# Reshaping a minibinder against a Brevundimonas Tat pathway signal protein

Target, a Tat pathway signal protein from Brevundimonas (possibly one domain of it): MTGGSGGGGGGARQTYIQIGTSTANFSRAGGRRGVLTVETGLDVADTDLHARALQSAPRLRAAYNTVITRVAAGLRGDSPPDVERLARELQAATDQALGRAGARFLLGTVMAF

Starting binder, 87 residues: GKLPLPGDPNDPDFKKAVEELKKRGFKIKIVDSAEKYEEELKKYPNPEGYLYMFDKKGRPIFIAFLDKDGMLVALPYSELEKVLKLQ

A model of the two together, with the target as the first chain:
Amino acid sequence: MTGGSGGGGGGARQTYIQIGTSTANFSRAGGRRGVLTVETGLDVADTDLHARALQSAPRLRAAYNTVITRVAAGLRGDSPPDVERLARELQAATDQALGRAGARFLLGTVMAF
Amino acid sequence: GKLPLPGDPNDPDFKKAVEELKKRGFKIKIVDSAEKYEEELKKYPNPEGYLYMFDKKGRPIFIAFLDKDGMLVALPYSELEKVLKLQ
Repeated sequence: MTGGSGGGGGGARQTYIQIGTSTANFSRAGGRRGVLTVETGLDVADTDLHARALQSAPRLRAAYNTVITRVAAGLRGDSPPDVERLARELQAATDQALGRAGARFLLGTVMAF
Repeated sequence: GKLPLPGDPNDPDFKKAVEELKKRGFKIKIVDSAEKYEEELKKYPNPEGYLYMFDKKGRPIFIAFLDKDGMLVALPYSELEKVLKLQ
């Protein structure tokens, strides 16, 4: 996610990683198409895990797309998205993709239009 | 149920988020209580959509719904963190 700039010096390290934005279609009331859009990121304090998460970003995005597609399939067009479930399932996908806990999954913007 | 406490509309993070949404083309109406948010929402049994925004610490900045006229009705919202198990 990060560009090549900002390599560490002797000071505080950037722990946040922007993973990306995932979208999935859902069915609204009356059959109209809705789009669930989820911005995703991680906060990773451990230096080695942080490096692994950066290297794993494409795999994380793919895992998140799968989760978000599944959640969107269960949306009803007149109800808000279940952000607690979404965050919980995306955290689980993060831990599975990285092979351990320690990368804290963070929602950004969640839109269901 | 317990009403959520509204967040601070003067919070720099909330103001920045609102400005970013305006740059993306949204019109925004800010309400200052959960009761007013629910009053507005009741006018639209089928809102055009919903929006949540969180900061980089996982805290909710606001919740919003999109009305039929393309307006985001937004509540600065700090209680959501207590019900989200994202710590």

The site centered on the target strand ending at Phe113, with the Asp78 to Pro81 loop, the helical Val83, and Arg28 and Arg32 nearby. The binder's second strand ran alongside, making backbone hydrogen bonds from Tyr50, Tyr52 and Phe54 to target Ala112, Val110 and Gly108, respectively.

All structures and effects on binding here were computed, not measured. Each trial mutated the best binder so far, called the reference, and was compared with it.

## The pairing strand and its flanks

Trial 1 combined Arg24Leu, Glu48Thr, Tyr50Lys and Lys56Glu, and was predicted to destabilize the complex severely. No reliable pose emerged. Glu48 had formed a salt bridge with target Arg32, which threonine cannot do, while Tyr50 had rested against the target's Ser79, Pro80 and Pro81. Losing the acid and putting a charge beside those prolines may both have been costly.

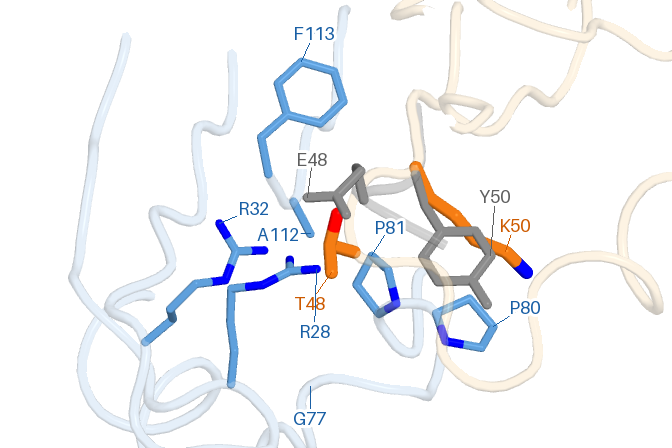
Tyr50Lys and Glu48Thr, overlaid on the reference pose near target Arg28, Arg32 and Pro80, with old side chains gray, new ones orange and target residues blue. Dashes in these pictures mark polar contacts in a single prediction; the text counts only contacts that most of the models share.

In trial 2, Leu51Val, Asp55Gln, Lys57Ala and Gln87Ala gave a large predicted loss. Leu51 had covered target Thr109, Met111 and Phe113, and the shorter valine may have fallen short. Lys57 had bonded to target Arg104 through backbone, while the other two positions only grazed the target. The variant's placement was too uncertain to test that reading.

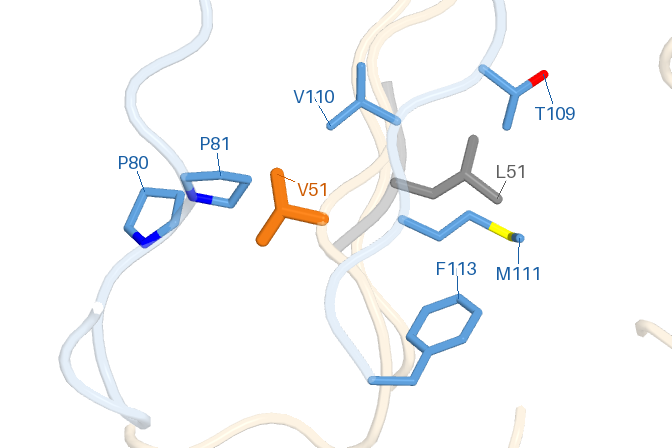
Leu51Val, superimposed on the reference pose beside target Thr109, Met111 and Phe113.

Leu51Glu with Leu66Phe, trial 3, badly underperformed in silico and could not be placed reliably. Both leucines had touched target Phe113, with Leu66 reaching from the binder's third strand. A carboxylate is expensive to bury on such a greasy surface, and the added ring may have crowded it.

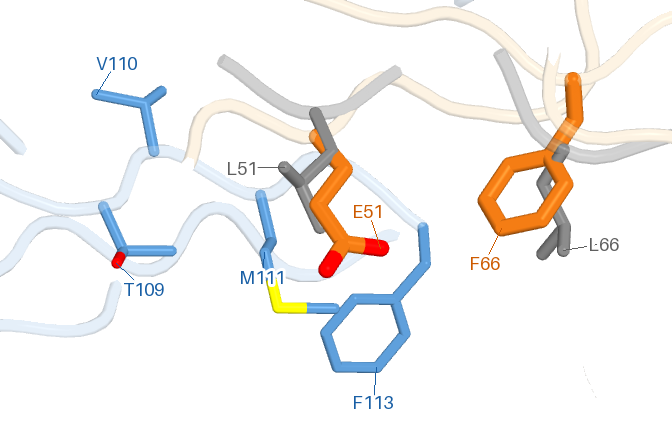
Leu51Glu and Leu66Phe beside target Met111 and Phe113.

Trial 4 paired Glu48Val with Phe54Ile and was expected to hurt greatly. Valine removed the charge facing target Arg32, and isoleucine replaced the ring that had spanned target Val83 and Leu107. Without a trustworthy model, the two effects could not be separated.

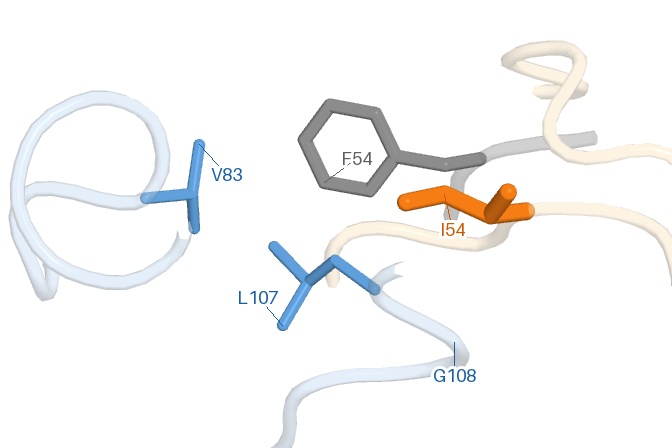
Phe54Ile near target Val83, Leu107 and Gly108.

Tyr50Leu and Lys56Pro brought a steep predicted loss in trial 5, with no dependable binding mode. Leucine lacks the flat face that Tyr50 had offered the target's prolines. Lys56 had touched target Tyr16, and proline would also restrict the backbone of that binder loop.

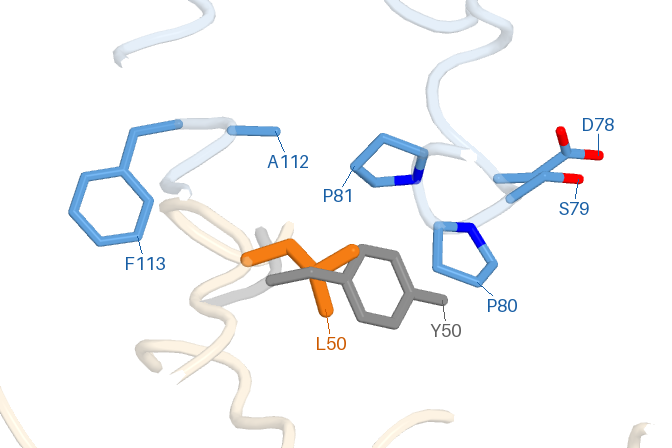
Tyr50Leu beside target Ser79, Pro80 and Pro81.

Trial 6, Leu51Ile with Tyr52Val, was predicted to stabilize the complex and became the reference. Ile51 kept target Met111 and Phe113 but released Thr109. Val52 gave up target Pro81 while retaining Val83 and the backbone bond to Val110.

The pose shifted: binder Arg24 formed a salt bridge with target Glu39 and binder Ile63 reached target Pro80, while Tyr50 left target Pro81 and Lys56 left target Tyr16. Both new residues are beta-branched and suit strands, but valine at 51 had accompanied a loss, so fit probably mattered too.

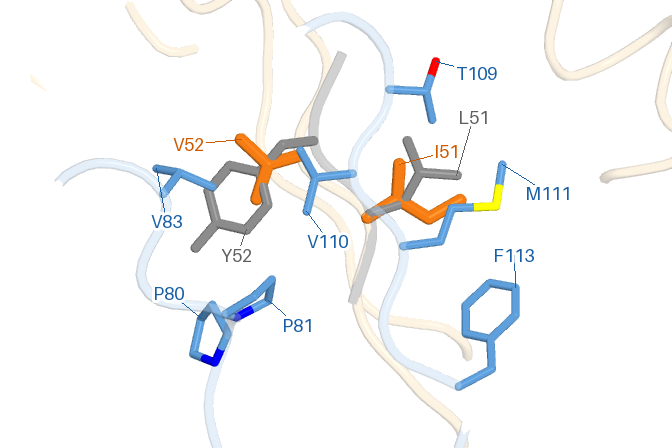
Tyr52Val and Leu51Ile near target Pro81, Val83, Met111 and Phe113.

## Facing the target's proline loop and Phe113

Gly49Val and Phe54Tyr, in trial 7, were predicted to destabilize the complex sharply. Glycine had only skimmed the target, whereas Val49 pressed against target Met111 and Phe113. Tyr54 kept its backbone bond but lost target Val83.

Binder Asn46 and Tyr50 gained contact with the target loop, but Phe26 and Ile51 lost target Phe113, and Ile63 lost target Pro80. The new side chain at 49 may have displaced better contacts than it supplied.

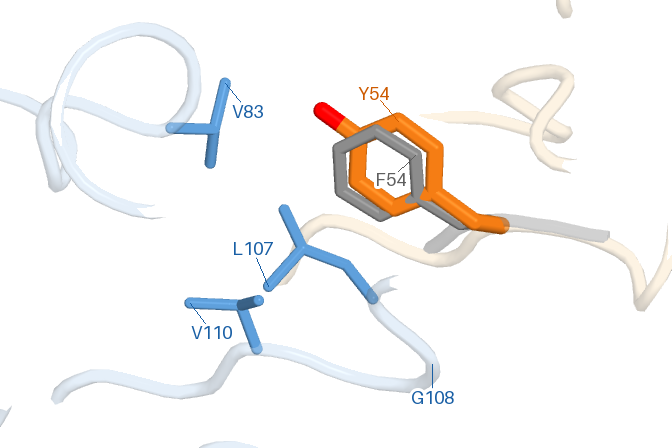
Phe54Tyr beside target Val83, Leu107 and Gly108.

Trial 8 introduced Phe26Gln and Gly49Ile and fell far below the reference in silico. No credible pose was found. Glutamine removed an aromatic partner of target Phe113, while isoleucine added bulk beside that same ring.

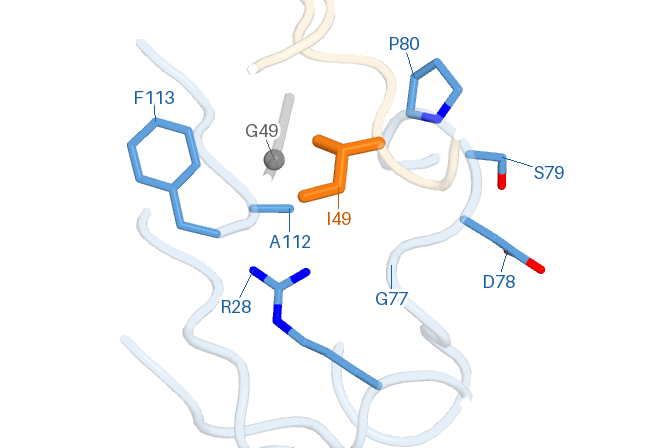
Gly49Ile, laid over the reference pose near target Ala112 and Phe113.

For Tyr50Ile with Phe54Trp, trial 9, the predicted loss was large and the binder's position unresolved. Tyr50 had lain along target Asp78, Ser79 and Pro80, which isoleucine would probably cover less well. Tryptophan may have fitted poorly where Phe54 had met target Val83, Leu107 and Gly108.

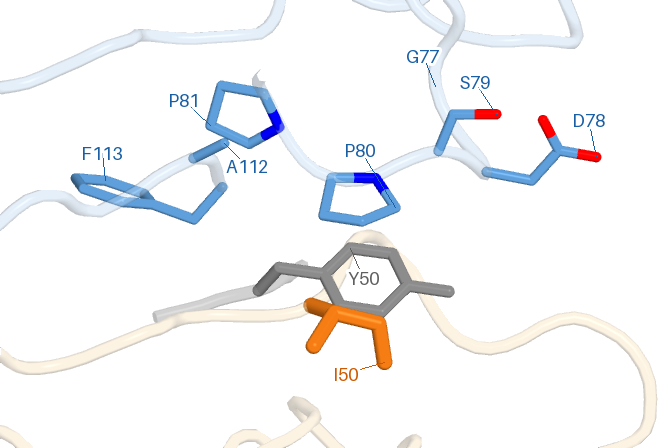
Tyr50Ile beside target Asp78, Ser79 and Pro80.

Gly49Ala, Tyr50Glu, Lys56Gln and Leu66Asn made up trial 10 and were expected to hurt severely. Glu50 would put an acid near target Asp78, and Asn66 a polar group against target Phe113. Lys56 had merely brushed target Leu106. With several plausible causes and no reliable structure, alanine's own effect at 49 stayed unknown.

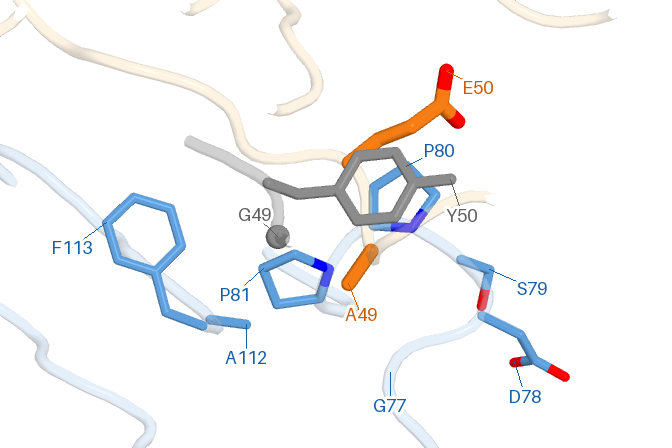
Tyr50Glu and Gly49Ala, overlaid on the reference pose near target Asp78, Pro80 and Phe113.

Trial 11, Gly49Ile with Tyr50Met, underperformed by a wide margin in silico. Ile49 reached target Met111, and Met50 retained target Ser79, Pro80 and the backbone bond to Ala112 but lost Asp78. As in trial 7, Phe26 and Ile51 parted from target Phe113, and Ile63 from target Pro80. The repeat suggested that bulk at 49 disturbed the surrounding packing.

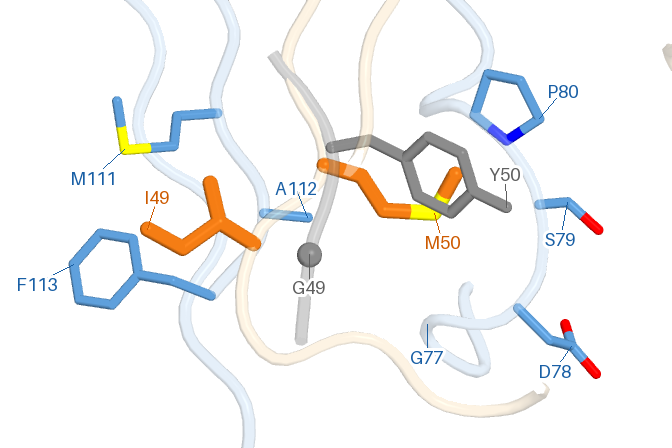
Tyr50Met and Gly49Ile near target Ser79, Pro80, Met111 and Phe113.

## The supporting sheet and central side chains

Ile30Val and Phe62Leu produced a predicted gain in trial 12 and were carried forward. These residues, in the binder's first and third strands, had no persistent target contact before or after. The contacts did not explain the result, though the smaller side chains may have altered the binder's internal packing.

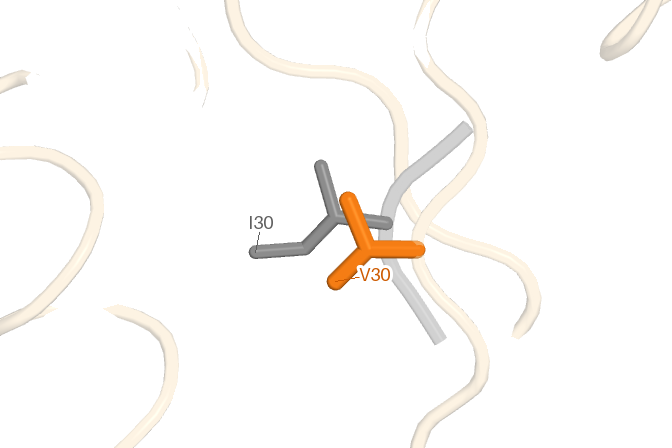
Ile30Val, with no target residue close enough to be drawn.

Trial 13 changed a continuous stretch with Glu48Tyr, Gly49Lys, Ile51Lys and Val52Phe, and was predicted to destabilize the complex greatly. No convincing arrangement emerged. The mutations removed the acid facing target Arg32, enlarged positions 49 and 52, and put a charge where Ile51 had met target Met111 and Phe113. Any of these could have contributed.

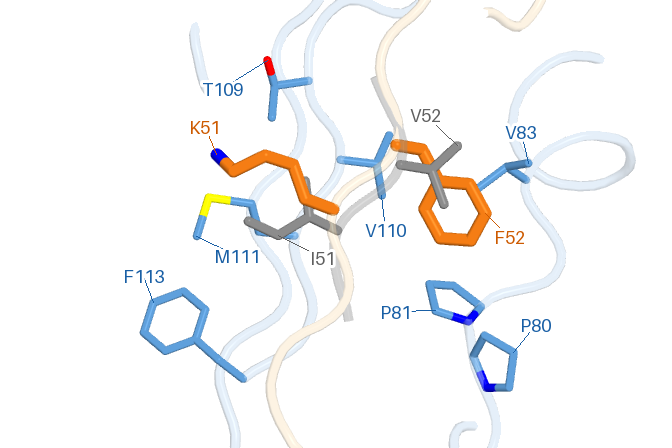
Val52Phe and Ile51Lys near target Val83, Met111 and Phe113.

Tyr50Phe with Ile51Asp, trial 14, came with a heavy predicted loss and an undetermined pose. Phenylalanine preserved the ring that had faced the target loop, dropping only the hydroxyl. Aspartate against target Met111 and Phe113 was the likelier problem, consistent with the other charged residues tried at 51.

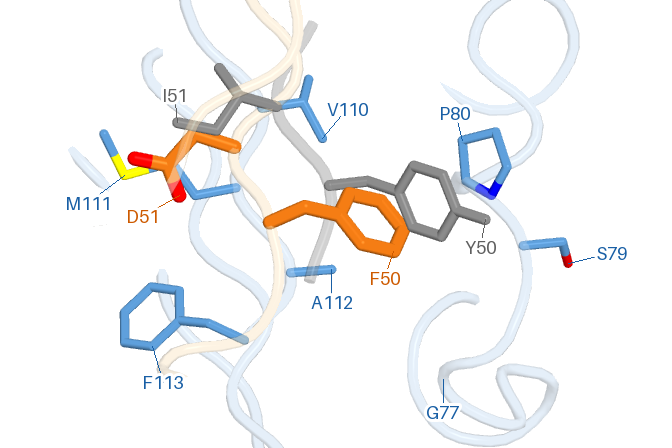
Tyr50Phe and Ile51Asp beside target Pro80, Met111 and Phe113.

## Around target Pro80 and the interface rim

In trial 15, Phe26Trp, Ile63Phe, Asp67Thr and Leu80Tyr together outperformed the reference in silico and replaced it. Trp26 kept the contact with target Phe113, and Phe63 the one with target Pro80. Binder Tyr80 came within grazing distance of that proline, while Thr67 stayed clear of the target.

Glu48 added a salt bridge to target Arg28. Meanwhile, binder Arg24, Pro47 and Met53 lost their links to target Glu39, Arg28 and Thr109, respectively. Broader aromatic surfaces may have covered the target's rings better, but no single mutation could be credited.

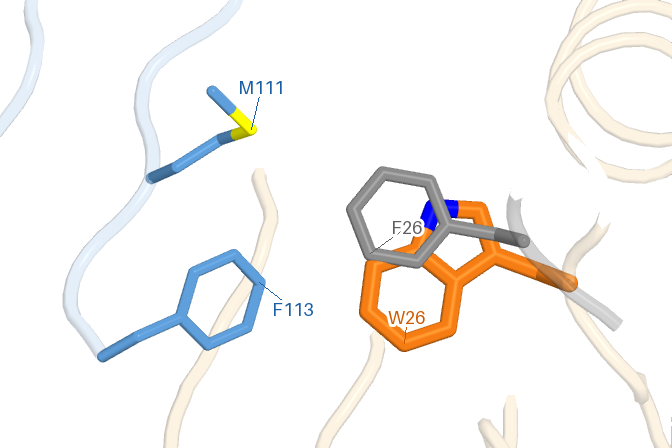
Phe26Trp beside target Met111 and Phe113.

Trial 16 combined Arg24Thr, Glu48Asp, Tyr50Ala and Phe63Met, and was expected to hurt. Asp48 preserved the salt bridges to target Arg28 and Arg32, Met63 still touched target Pro80, and Thr24 lost only a faint contact with target Thr109.

The clearest change was at 50. In the reference, tyrosine stretched along target Asp78 to Pro81 and hydrogen-bonded to the Asp78 backbone. Of that loop, alanine reached only Pro80, a likely source of the loss.

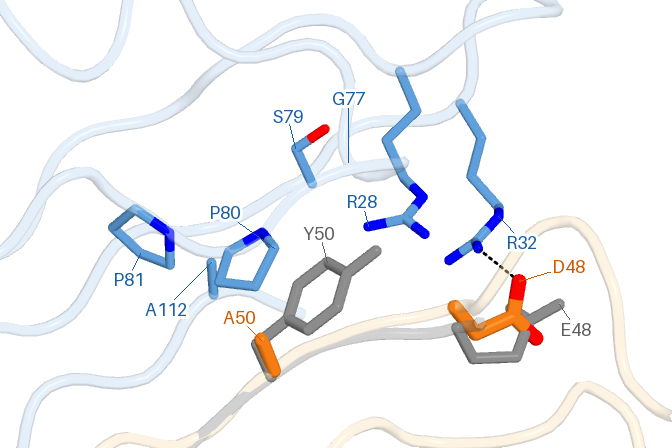
Tyr50Ala and Glu48Asp near target Arg28, Arg32, Pro80 and Pro81.

Tyr50Trp with Phe54Val underperformed in silico in trial 17. Trp50 covered the same target loop residues but lacked the hydrogen bond to Asp78. Val54 retained target Leu107 and Gly108 but lost Val83, which binder Tyr77 now touched. Binder Glu81 also approached target Glu84, so charge repulsion may have added to the cost.

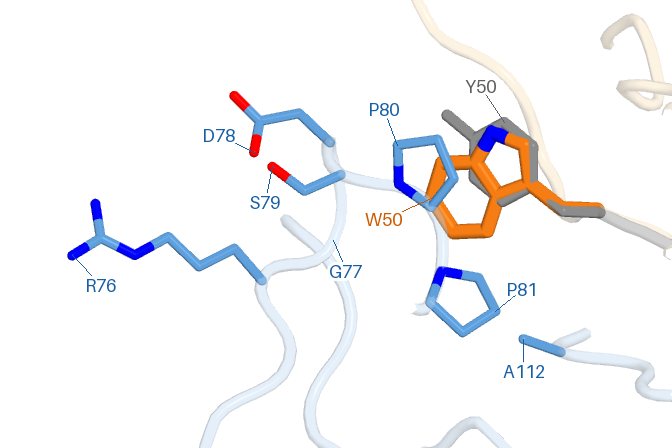
Tyr50Trp along target Asp78, Ser79, Pro80 and Pro81.

Lys2Gln, Leu3Ile, Tyr50Asn and Lys56Ser gave a predicted loss in trial 18. Positions 2 and 3 stayed away from the target, and Ser56 brushed target Leu106 as lysine had. Asn50 kept target Pro80 and the Ala112 backbone bond, but lost the rest of the loop, including the Asp78 hydrogen bond. That probably outweighed the return of Arg24's salt bridge to target Glu39 and Phe54's backbone bond to target Gly108.

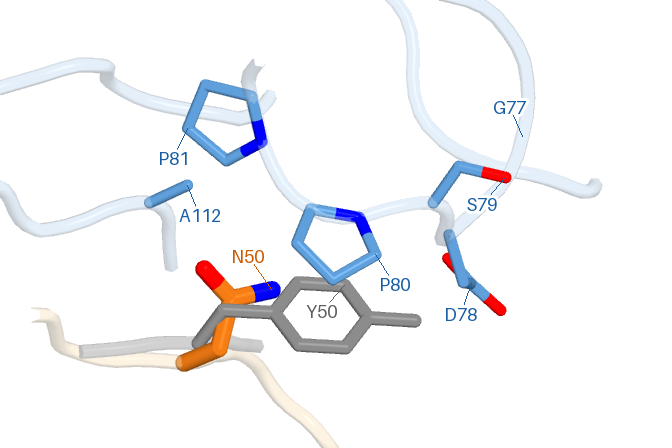
Tyr50Asn near target Asp78, Pro80 and Pro81.

## What this target wants from a binder

The best design came from trial 15 and carried Phe26Trp, Ile30Val, Leu51Ile, Tyr52Val, Phe62Leu, Ile63Phe, Asp67Thr and Leu80Tyr. It far outperformed the starting binder in silico, with a confidently modelled interface.

Final binder: GKLPLPGDPNDPDFKKAVEELKKRGWKIKVVDSAEKYEEELKKYPNPEGYIVMFDKKGRPILFAFLTKDGMLVALPYSEYEKVLKLQ

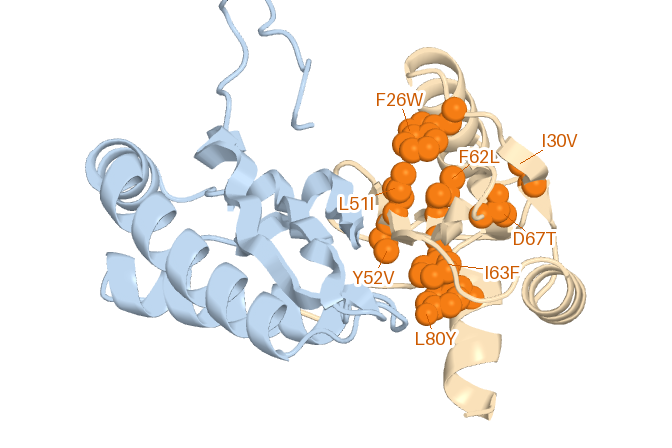
The final complex, with the target pale blue, the binder pale orange and side chains that differ from the start shown as orange spheres.

The predictions favor a binder strand that pairs with target Val110 and Ala112 through its backbone. Along it, they favor an acid at 48 for target Arg28 and Arg32, and glycine at 49. Tyrosine suits position 50, where it can both cover the target's proline loop and hydrogen-bond to Asp78. Isoleucine at 51 meets target Met111 and Phe113, a compact valine at 52 meets Val83, and phenylalanine at 54 spans Val83 and Leu107.

Around that strand, the predictions favor nonpolar cover: Trp26 and Leu66 against target Phe113, and Phe63 against target Pro80. Binder Lys57 adds a backbone hydrogen bond to target Arg104.

They disfavor losing the acid at 48, adding bulk at 49, placing charge at 51, putting polar residues against target Phe113, and replacing Tyr50 or Phe54. Every trial changed several residues at once, so these preferences remain inferences from recurring patterns.